# Side-chain replacements in a minibinder against an ArsR family regulator

The target was a transcriptional regulator of the ArsR family from Pseudomonadota. Its site was mostly helical, a stretch of hydrophobic side chains bordered by charged ones.

Target sequence: MDIDRLLPPESAAQAFAALGSEPRLEVIRALVRAGPEGLPVGALQERLGIAASTLSHHLRFLAAADLLSQERQGRSLICRARFANIEALAHFLHAECCADAAGQAHEAHSGCGASPSLPVSPVSKETAR

Starting minibinder, 79 residues: DDEDEDDMTDDEFIAALAAHAGDPLIRIMALMLMYLKKMISKLRAFGKDKKRLRMVEKMFRKTRRSNKRFFRKWMREQQ

In silico complex, binder last:
């Protein structure tokens, strides 16, 4: 038995590291609130009140976790939350947390009935096993 | 680091987050803690991989600390 399967898949592990940081949670919150249009990096920096280099580091970390995208539009860099991937992470976690609770009438008490999440394609466990 | 100053147990804190799971980020925060707790329980029951157990315990403590800081600010903004 491979104990390594007790840890989240590589993509989920990346998301855990990214979201286990209060400043990065604030970045994602700002982008989720901005909606599909996102925010230019300058506007995001202004809202968060942090140094440009610090924000750049957080953005790279979150982008590597596929939780946001960055798109150059002229001289501006537009940051957008990747809503489908955020929902996929929630779906993965819900399924893993609630596998033992499946079929119980009380899943609402623990948050296990929280979301009609999209299918979880990014958590394919890239080892294909 | 060791200084979780409030009186809440981990289960009470997770329940507080879950009460606001209409917000997708709060929902993910609750689910992350629930998942890590489950992993810790399984690794303790397995008993043969103390390295991974310590790693997941560290992830849990860091995630809990970050979640508490974020949630405190989030709650103030909600009034």
């Amino acid at each position: 038995m491979d104990i390594d399967r007790l840890l989240p898949p590589e993509s989920a592990a990346q998301a855990f590291a990214a979201l286990g940081s209060e400043p990065r949670l604030e970045v994602i919150r700002a982008l989720v609130r901005a909606g599909p249009e996102g925010l230019p990096v300058g506007a995001l920096q202004e809202r968060l009140g942090i140094a440009a280099s610090t924000l750049s580091h957080h953005l790279r970390f979150l982008a590597a976790a596929d939780l946001l995208s960055q798109e150059r539009q002229g001289r501006s860099l537009i940051c957008r939350a990747r809503f489908a991937n955020i929902e996929a992470l929630a779906h993965f976690l819900h399924a893993e947390c609630c596998a033992d609770a499946a079929g119980q009438a009380h899943e609402a008490h623990s948050g296990c009935g929280a979301s009609p999440s999209l299918p979880v394609s990014p958590v394919s466990k890239e080892t294909a096993r | 680091d060791d200084e979780d100053e409030d009186d809440m147990t981990d289960d009470e804190f997770i329940a507080a987050l879950a009460a606001h799971a209409g917000d997708p980020l709060i929902r993910i925060m609750a689910l992350m803690l629930m998942y890590l707790k489950k992993m810790i329980s399984k690794l303790r029951a397995f008993g043969k991989d103390k390295k991974r157990l310590r790693m997941v315990e560290k992830m849990f403590r860091k995630t809990r600390r970050s979640n508490k800081r974020f949630f405190r600010k989030w709650m103030r903004e909600q009034q």

Helix 2 of the binder ran from target L25 and I28, past F16 and L93, to I3 and L6. Helix 3 covered the target from G20 to R29. Every structure here was computed, and every change in binding was a prediction rather than a measurement. Each design was made from the best one so far, the incumbent, and compared with it.

## 1. F70L

The F70L design's affinity was estimated to be far lower than that of the starting binder, which remained the incumbent. Binder F70, on helix 3, had rested against target L25, E26 and R29. With leucine there was no reliable model of the complex, so I can only infer that the smaller side chain failed to cover what the ring had covered.

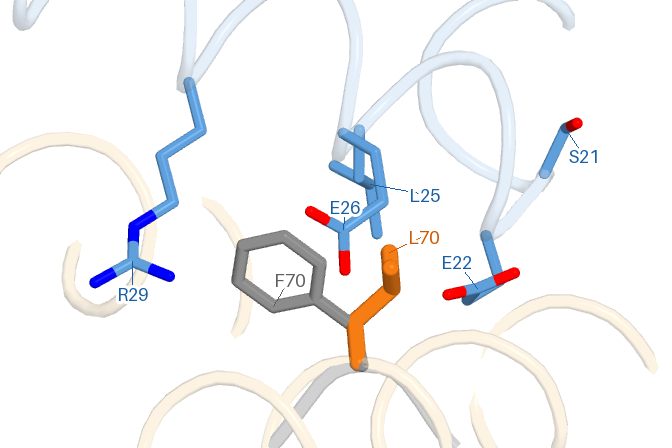
F70L laid onto the earlier design's pose, with the old side chain in gray, the new one in orange and target residues, including L25, E26 and R29, in blue. These views use one predicted model apiece and draw its polar contacts as dashes; the text goes by what most predictions agree on, which may be fewer bonds.

## 2. R27T + S66L

With R27T + S66L, the binder was predicted to bind far less readily, and both replacements were dropped. On helix 2, threonine gave up the salt bridge from R27 to target E87 and found no lasting partner. On helix 3, leucine lost the hydrogen bonds from S66 to the backbone of target G20 and E22, although it reached target L25. Binder M29 lost its own contact with that leucine. New contacts elsewhere did not compensate, and either replacement could have been responsible.

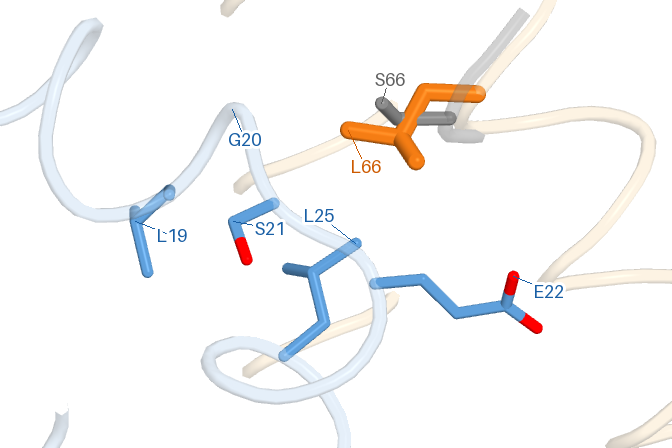
S66L beside target G20, S21, E22 and L25.

## 3. M39L + R52K

In the predictions, M39L + R52K performed on par with the incumbent, which stayed. Leucine on helix 2 met target L6 and L7 as methionine had. Lysine on helix 3 preserved both the salt bridge to target D4 and the contact with target L7. Each replacement conserved its position's chemistry, which probably explains the tie.

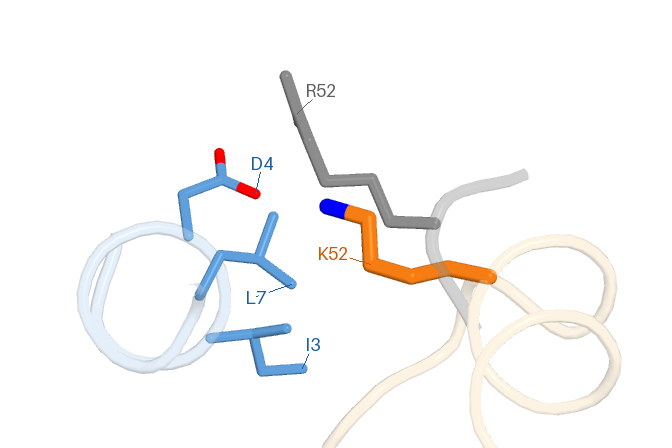
R52K with target I3, D4 and L7.

## 4. S66A

The estimated affinity of S66A was higher, and this design became the incumbent. Alanine stayed against target G20 and S21 but gave up serine's hydrogen bonds to the target backbone, while binder M39 lost touch with target L6. The contacts alone do not explain the gain. Alanine favors a helix more than serine does and has no hydroxyl to strip of water, so it may have been cheaper to bury at this close approach.

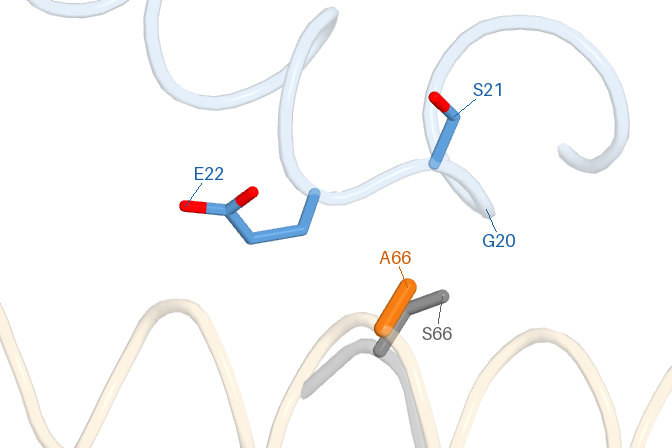
S66A facing target G20, S21 and E22.

## 5. K42Y + K62L

Carrying K42Y + K62L, the binder was expected to bind much less readily, and neither replacement was kept. In the incumbent, K42 on helix 2 formed a salt bridge with target D100, whereas tyrosine lay against target I3 and L6. Position 62 on helix 3 only grazed target G20 with either side chain. The lost salt bridge is a plausible cause, but the two lysines were removed together and their effects cannot be separated.

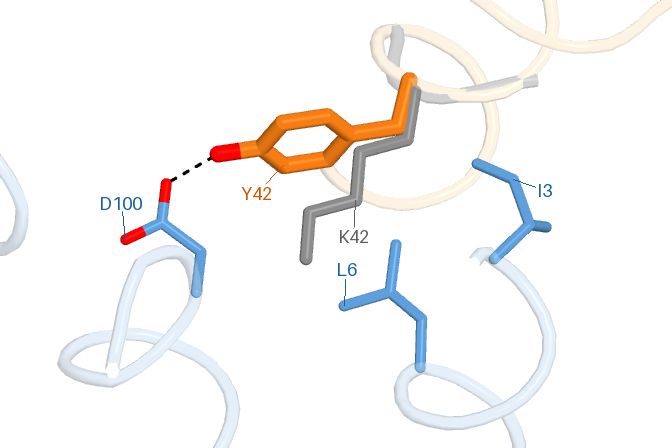
K42Y with target I3, L6 and D100, the old binder laid onto the new pose.

## 6. A66R

A66R performed far worse than the incumbent in the predictions, so alanine stayed. Arginine restored a hydrogen bond to the backbone of target G20 and touched target E22 in place of S21. However, binder L25 and M29 both came away from target L25, and binder K73 lost its salt bridge to target E22. I suspect the long side chain disturbed the fit around it. A preference for small residues would also agree with the leucine in design 2.

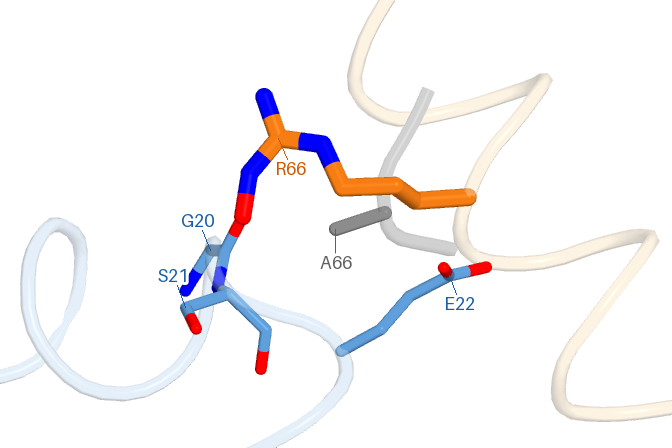
A66R next to target G20, S21 and E22.

## 7. Y35I

Affinity was estimated to be far lower for Y35I, and it was set aside. Binder Y35, in the middle of helix 2, had touched target F16, L93 and E96. Isoleucine kept the first two and exchanged E96 for C97. Farther away, the contact between the two chains' L25 residues disappeared, as did the bridge from binder K42 to target D100. A short, branched side chain probably could not fill the ring's space, altering how the helix sat.

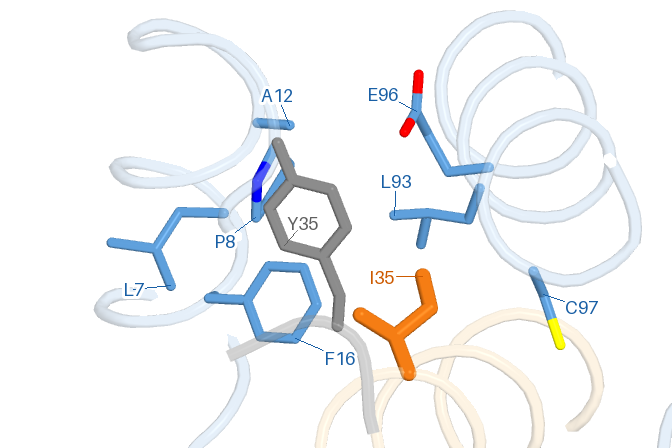
Y35I among target F16, L93, E96 and C97.

## 8. I28V

With I28V, the binder was predicted to bind about as before, and the incumbent stood. Binder I28, on helix 2, had contacted target I86, L89 and A90. Valine, one carbon smaller, held on to the latter two but no longer reached I86. That extra reach apparently counted for little.

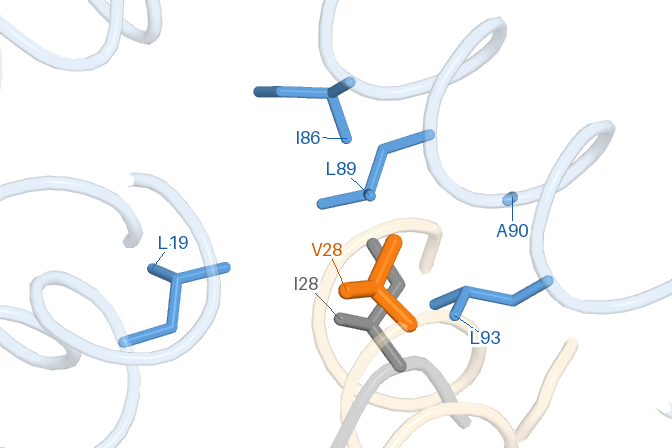
I28V against target I86, L89 and A90.

## 9. E77D

The modelled performance of E77D matched the incumbent's, and it was not carried forward. Near the end of helix 3, aspartate maintained glutamate's salt bridge to target R29 and also lay against that arginine. Either length of acidic side chain seemed adequate, perhaps because its partner was flexible.

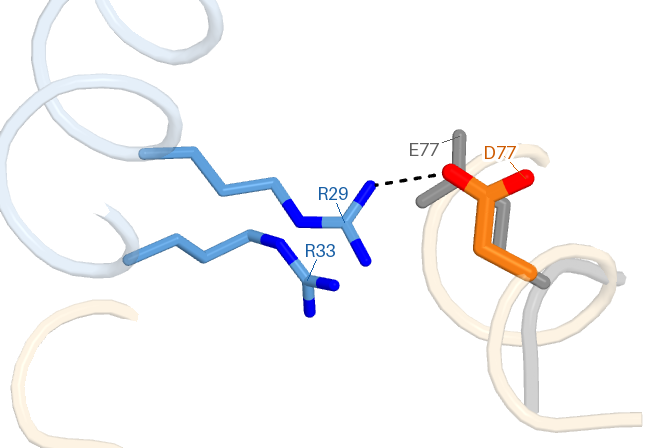
E77D near target R29 and R33.

## 10. I28V + T63I

I28V + T63I had a higher estimated affinity and became the incumbent, with S66A retained. Valine again lost target I86 while keeping L89 and A90. On helix 3, T63 had only brushed target G20, whereas isoleucine reached target F16, a ring contacted by binder M32, Y35, L36 and M59. Binder M39 and L43 also picked up target L6, and binder R52 paired with target D4.

Since I28V alone had been neutral in the same background, T63I probably supplied the gain. Exchanging a hydroxyl for a larger hydrocarbon group would suit the hydrophobic cluster around target F16.

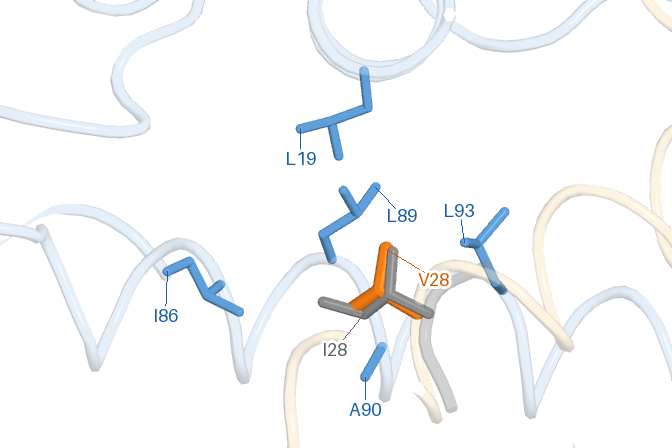
I28V with target L19, I86, L89, A90 and L93.

## 11. L31W

L31W left the binder predicted to bind less readily, so leucine was retained. On helix 2, L31 had fitted against target A90, L93 and H94. Tryptophan kept the latter two but lost A90. The broad, rigid indole presumably sat less well on this patch, despite offering more hydrophobic surface.

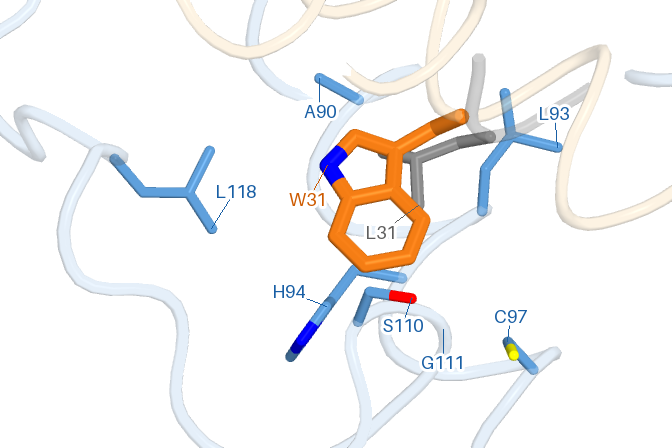
L31W alongside target A90, L93, H94 and C97.

## 12. P24M

P24M was predicted to outperform the incumbent and took its place. Proline, early in helix 2, had made only glancing contact with target V32 and I86. Methionine extended onto target F83, I86 and E87, although the bridge from binder R52 to target D4 was lost. Its long, flexible side chain probably helped by covering hydrophobic surface beyond proline's reach.

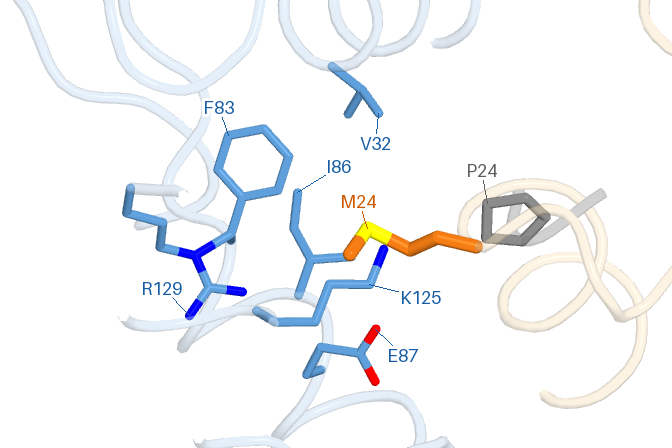
P24M with target V32, F83, I86 and E87.

## 13. L25K

The affinity estimated for L25K fell far below the incumbent's, and the design was discarded. Binder L25, on helix 2, had nestled among target L25, I28 and R29. The lysine design could not be placed on the target with confidence. A positive charge would be expected to fare poorly between hydrophobic side chains and an arginine.

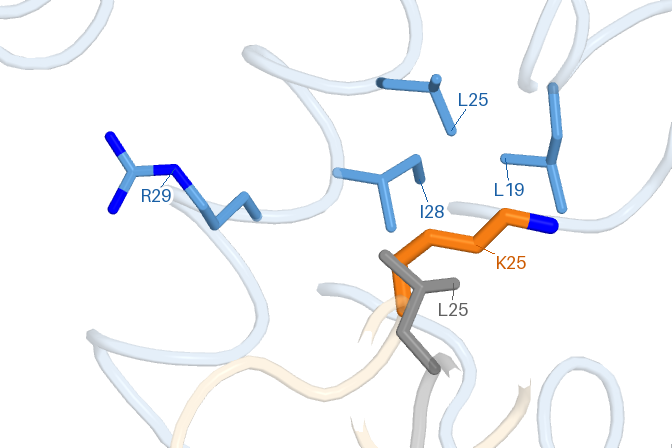
L25K with target L19, L25, I28 and R29.

## 14. L25F

With L25F, the binder was expected to bind far less readily, and leucine stayed. Phenylalanine still touched target L25 and I28, but it met target L19 instead of R29, and binder M29 lost contact with target L25. Hydrophobicity alone was apparently insufficient, and the ring may have been too bulky or too flat for the space.

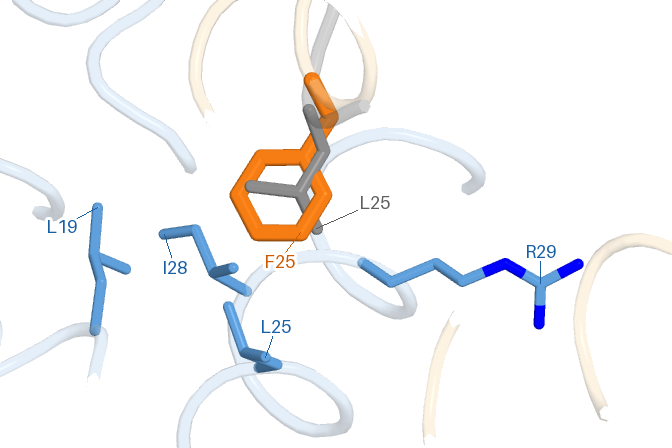
L25F among target L19, L25, I28 and R29.

## 15. L25E

L25E fared far worse than the incumbent in the predictions and was dropped. No dependable binding arrangement emerged to compare with leucine's contacts. Although target R29 offered a possible salt bridge, burying a carboxylate against target L25 and I28 probably cost more than such a pairing could return.

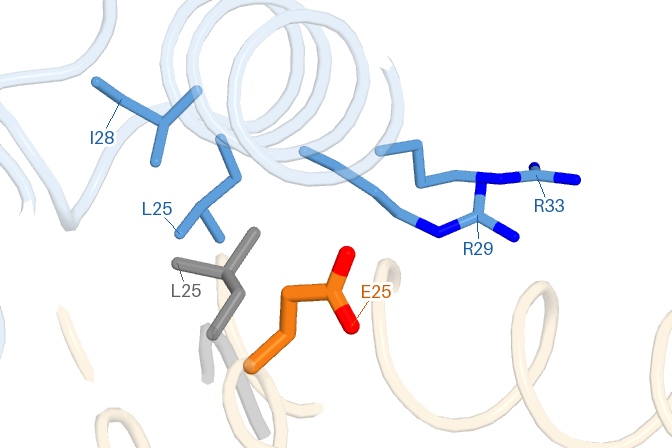
L25E near target L25, I28, R29 and R33.

## 16. L25A

Estimated affinity was far lower for L25A, leaving the incumbent unchanged. The binder's placement was again uncertain. Alanine introduced neither charge nor bulk, so the likely problem was the loss of leucine's packing against target L25, I28 and R29. Together, the replacements here suggested a need for both hydrophobicity and a leucine-like shape.

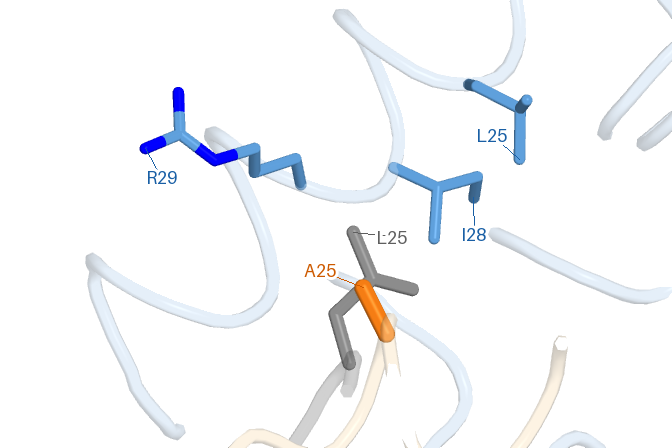
L25A facing target L25, I28 and R29.

## 17. M24Q + F70N

Bearing M24Q + F70N, the binder was predicted to bind much less readily, and neither replacement was kept. Glutamine retained target F83 but lost I86 and E87. Asparagine made hydrogen bonds to the backbone of target E22 and E26 and still touched target L25, but gave up the ring's packing against target E26 and R29. Both replacements traded hydrophobic coverage for a polar amide. Design 1 makes position 70 a suspect, though this pair did not isolate it.

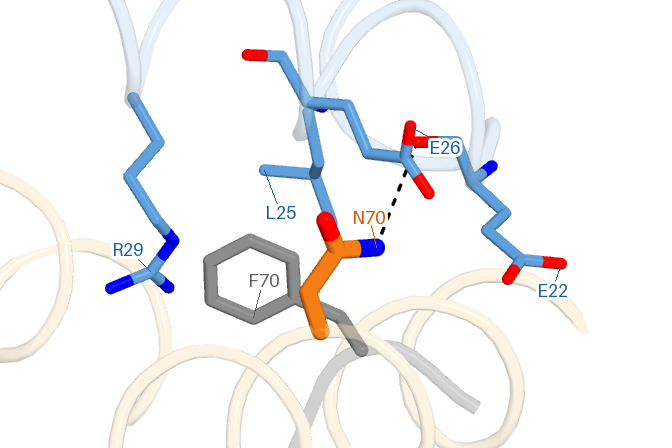
F70N beside target E22, L25, E26 and R29.

## 18. F46L

In the predictions, F46L performed about level with the incumbent, which stayed. Binder F46, at the far end of helix 2, had covered target M1, I3 and L6, while leucine reached only I3. The lost contacts seemed to matter little, perhaps because they lay at the edge of the interface.

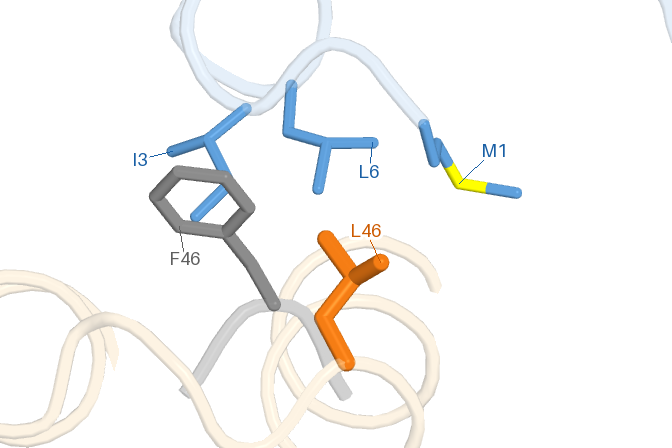
F46L with target M1, I3 and L6.

## The best design and what the target wants

The best design was number 12, carrying P24M + I28V + T63I + S66A. Its predicted binding was far better than the starting binder's, and its interface was modelled with confidence.

Final sequence: DDEDEDDMTDDEFIAALAAHAGDMLIRVMALMLMYLKKMISKLRAFGKDKKRLRMVEKMFRKIRRANKRFFRKWMREQQ

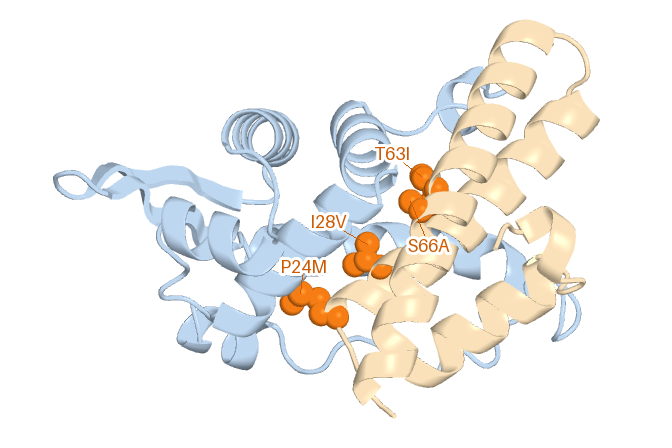
The whole final complex, with the target in pale blue, the binder in pale orange and the side chains that differ from the start as orange spheres.

The predictions favored a closely fitted hydrophobic face anchored by three binder residues: leucine at 25 against target L25, I28 and R29, tyrosine at 35 against target F16 and L93, and phenylalanine at 70 across target L25, E26 and R29. Around these, they preferred methionine at binder position 24 to reach target F83 and I86, leucine over tryptophan at 31, and probably isoleucine at 63 beside target F16. At binder position 66, close to target G20 and S21, they favored a small alanine.

Conservative replacements were tolerated at binder positions 28, 39, 46, 52 and 77. The best model also paired binder R27, K73 and E77 with target E87, E22 and R29, respectively, and binder K38 and K42 with target D100, although no design isolated the value of these salt bridges.

The predictions argued against charge or a change of size at binder position 25, removal of the rings at 35 and 70, and bulk at 31 or 66. New hydrogen bonds to the target backbone did not rescue designs that lost hydrophobic packing.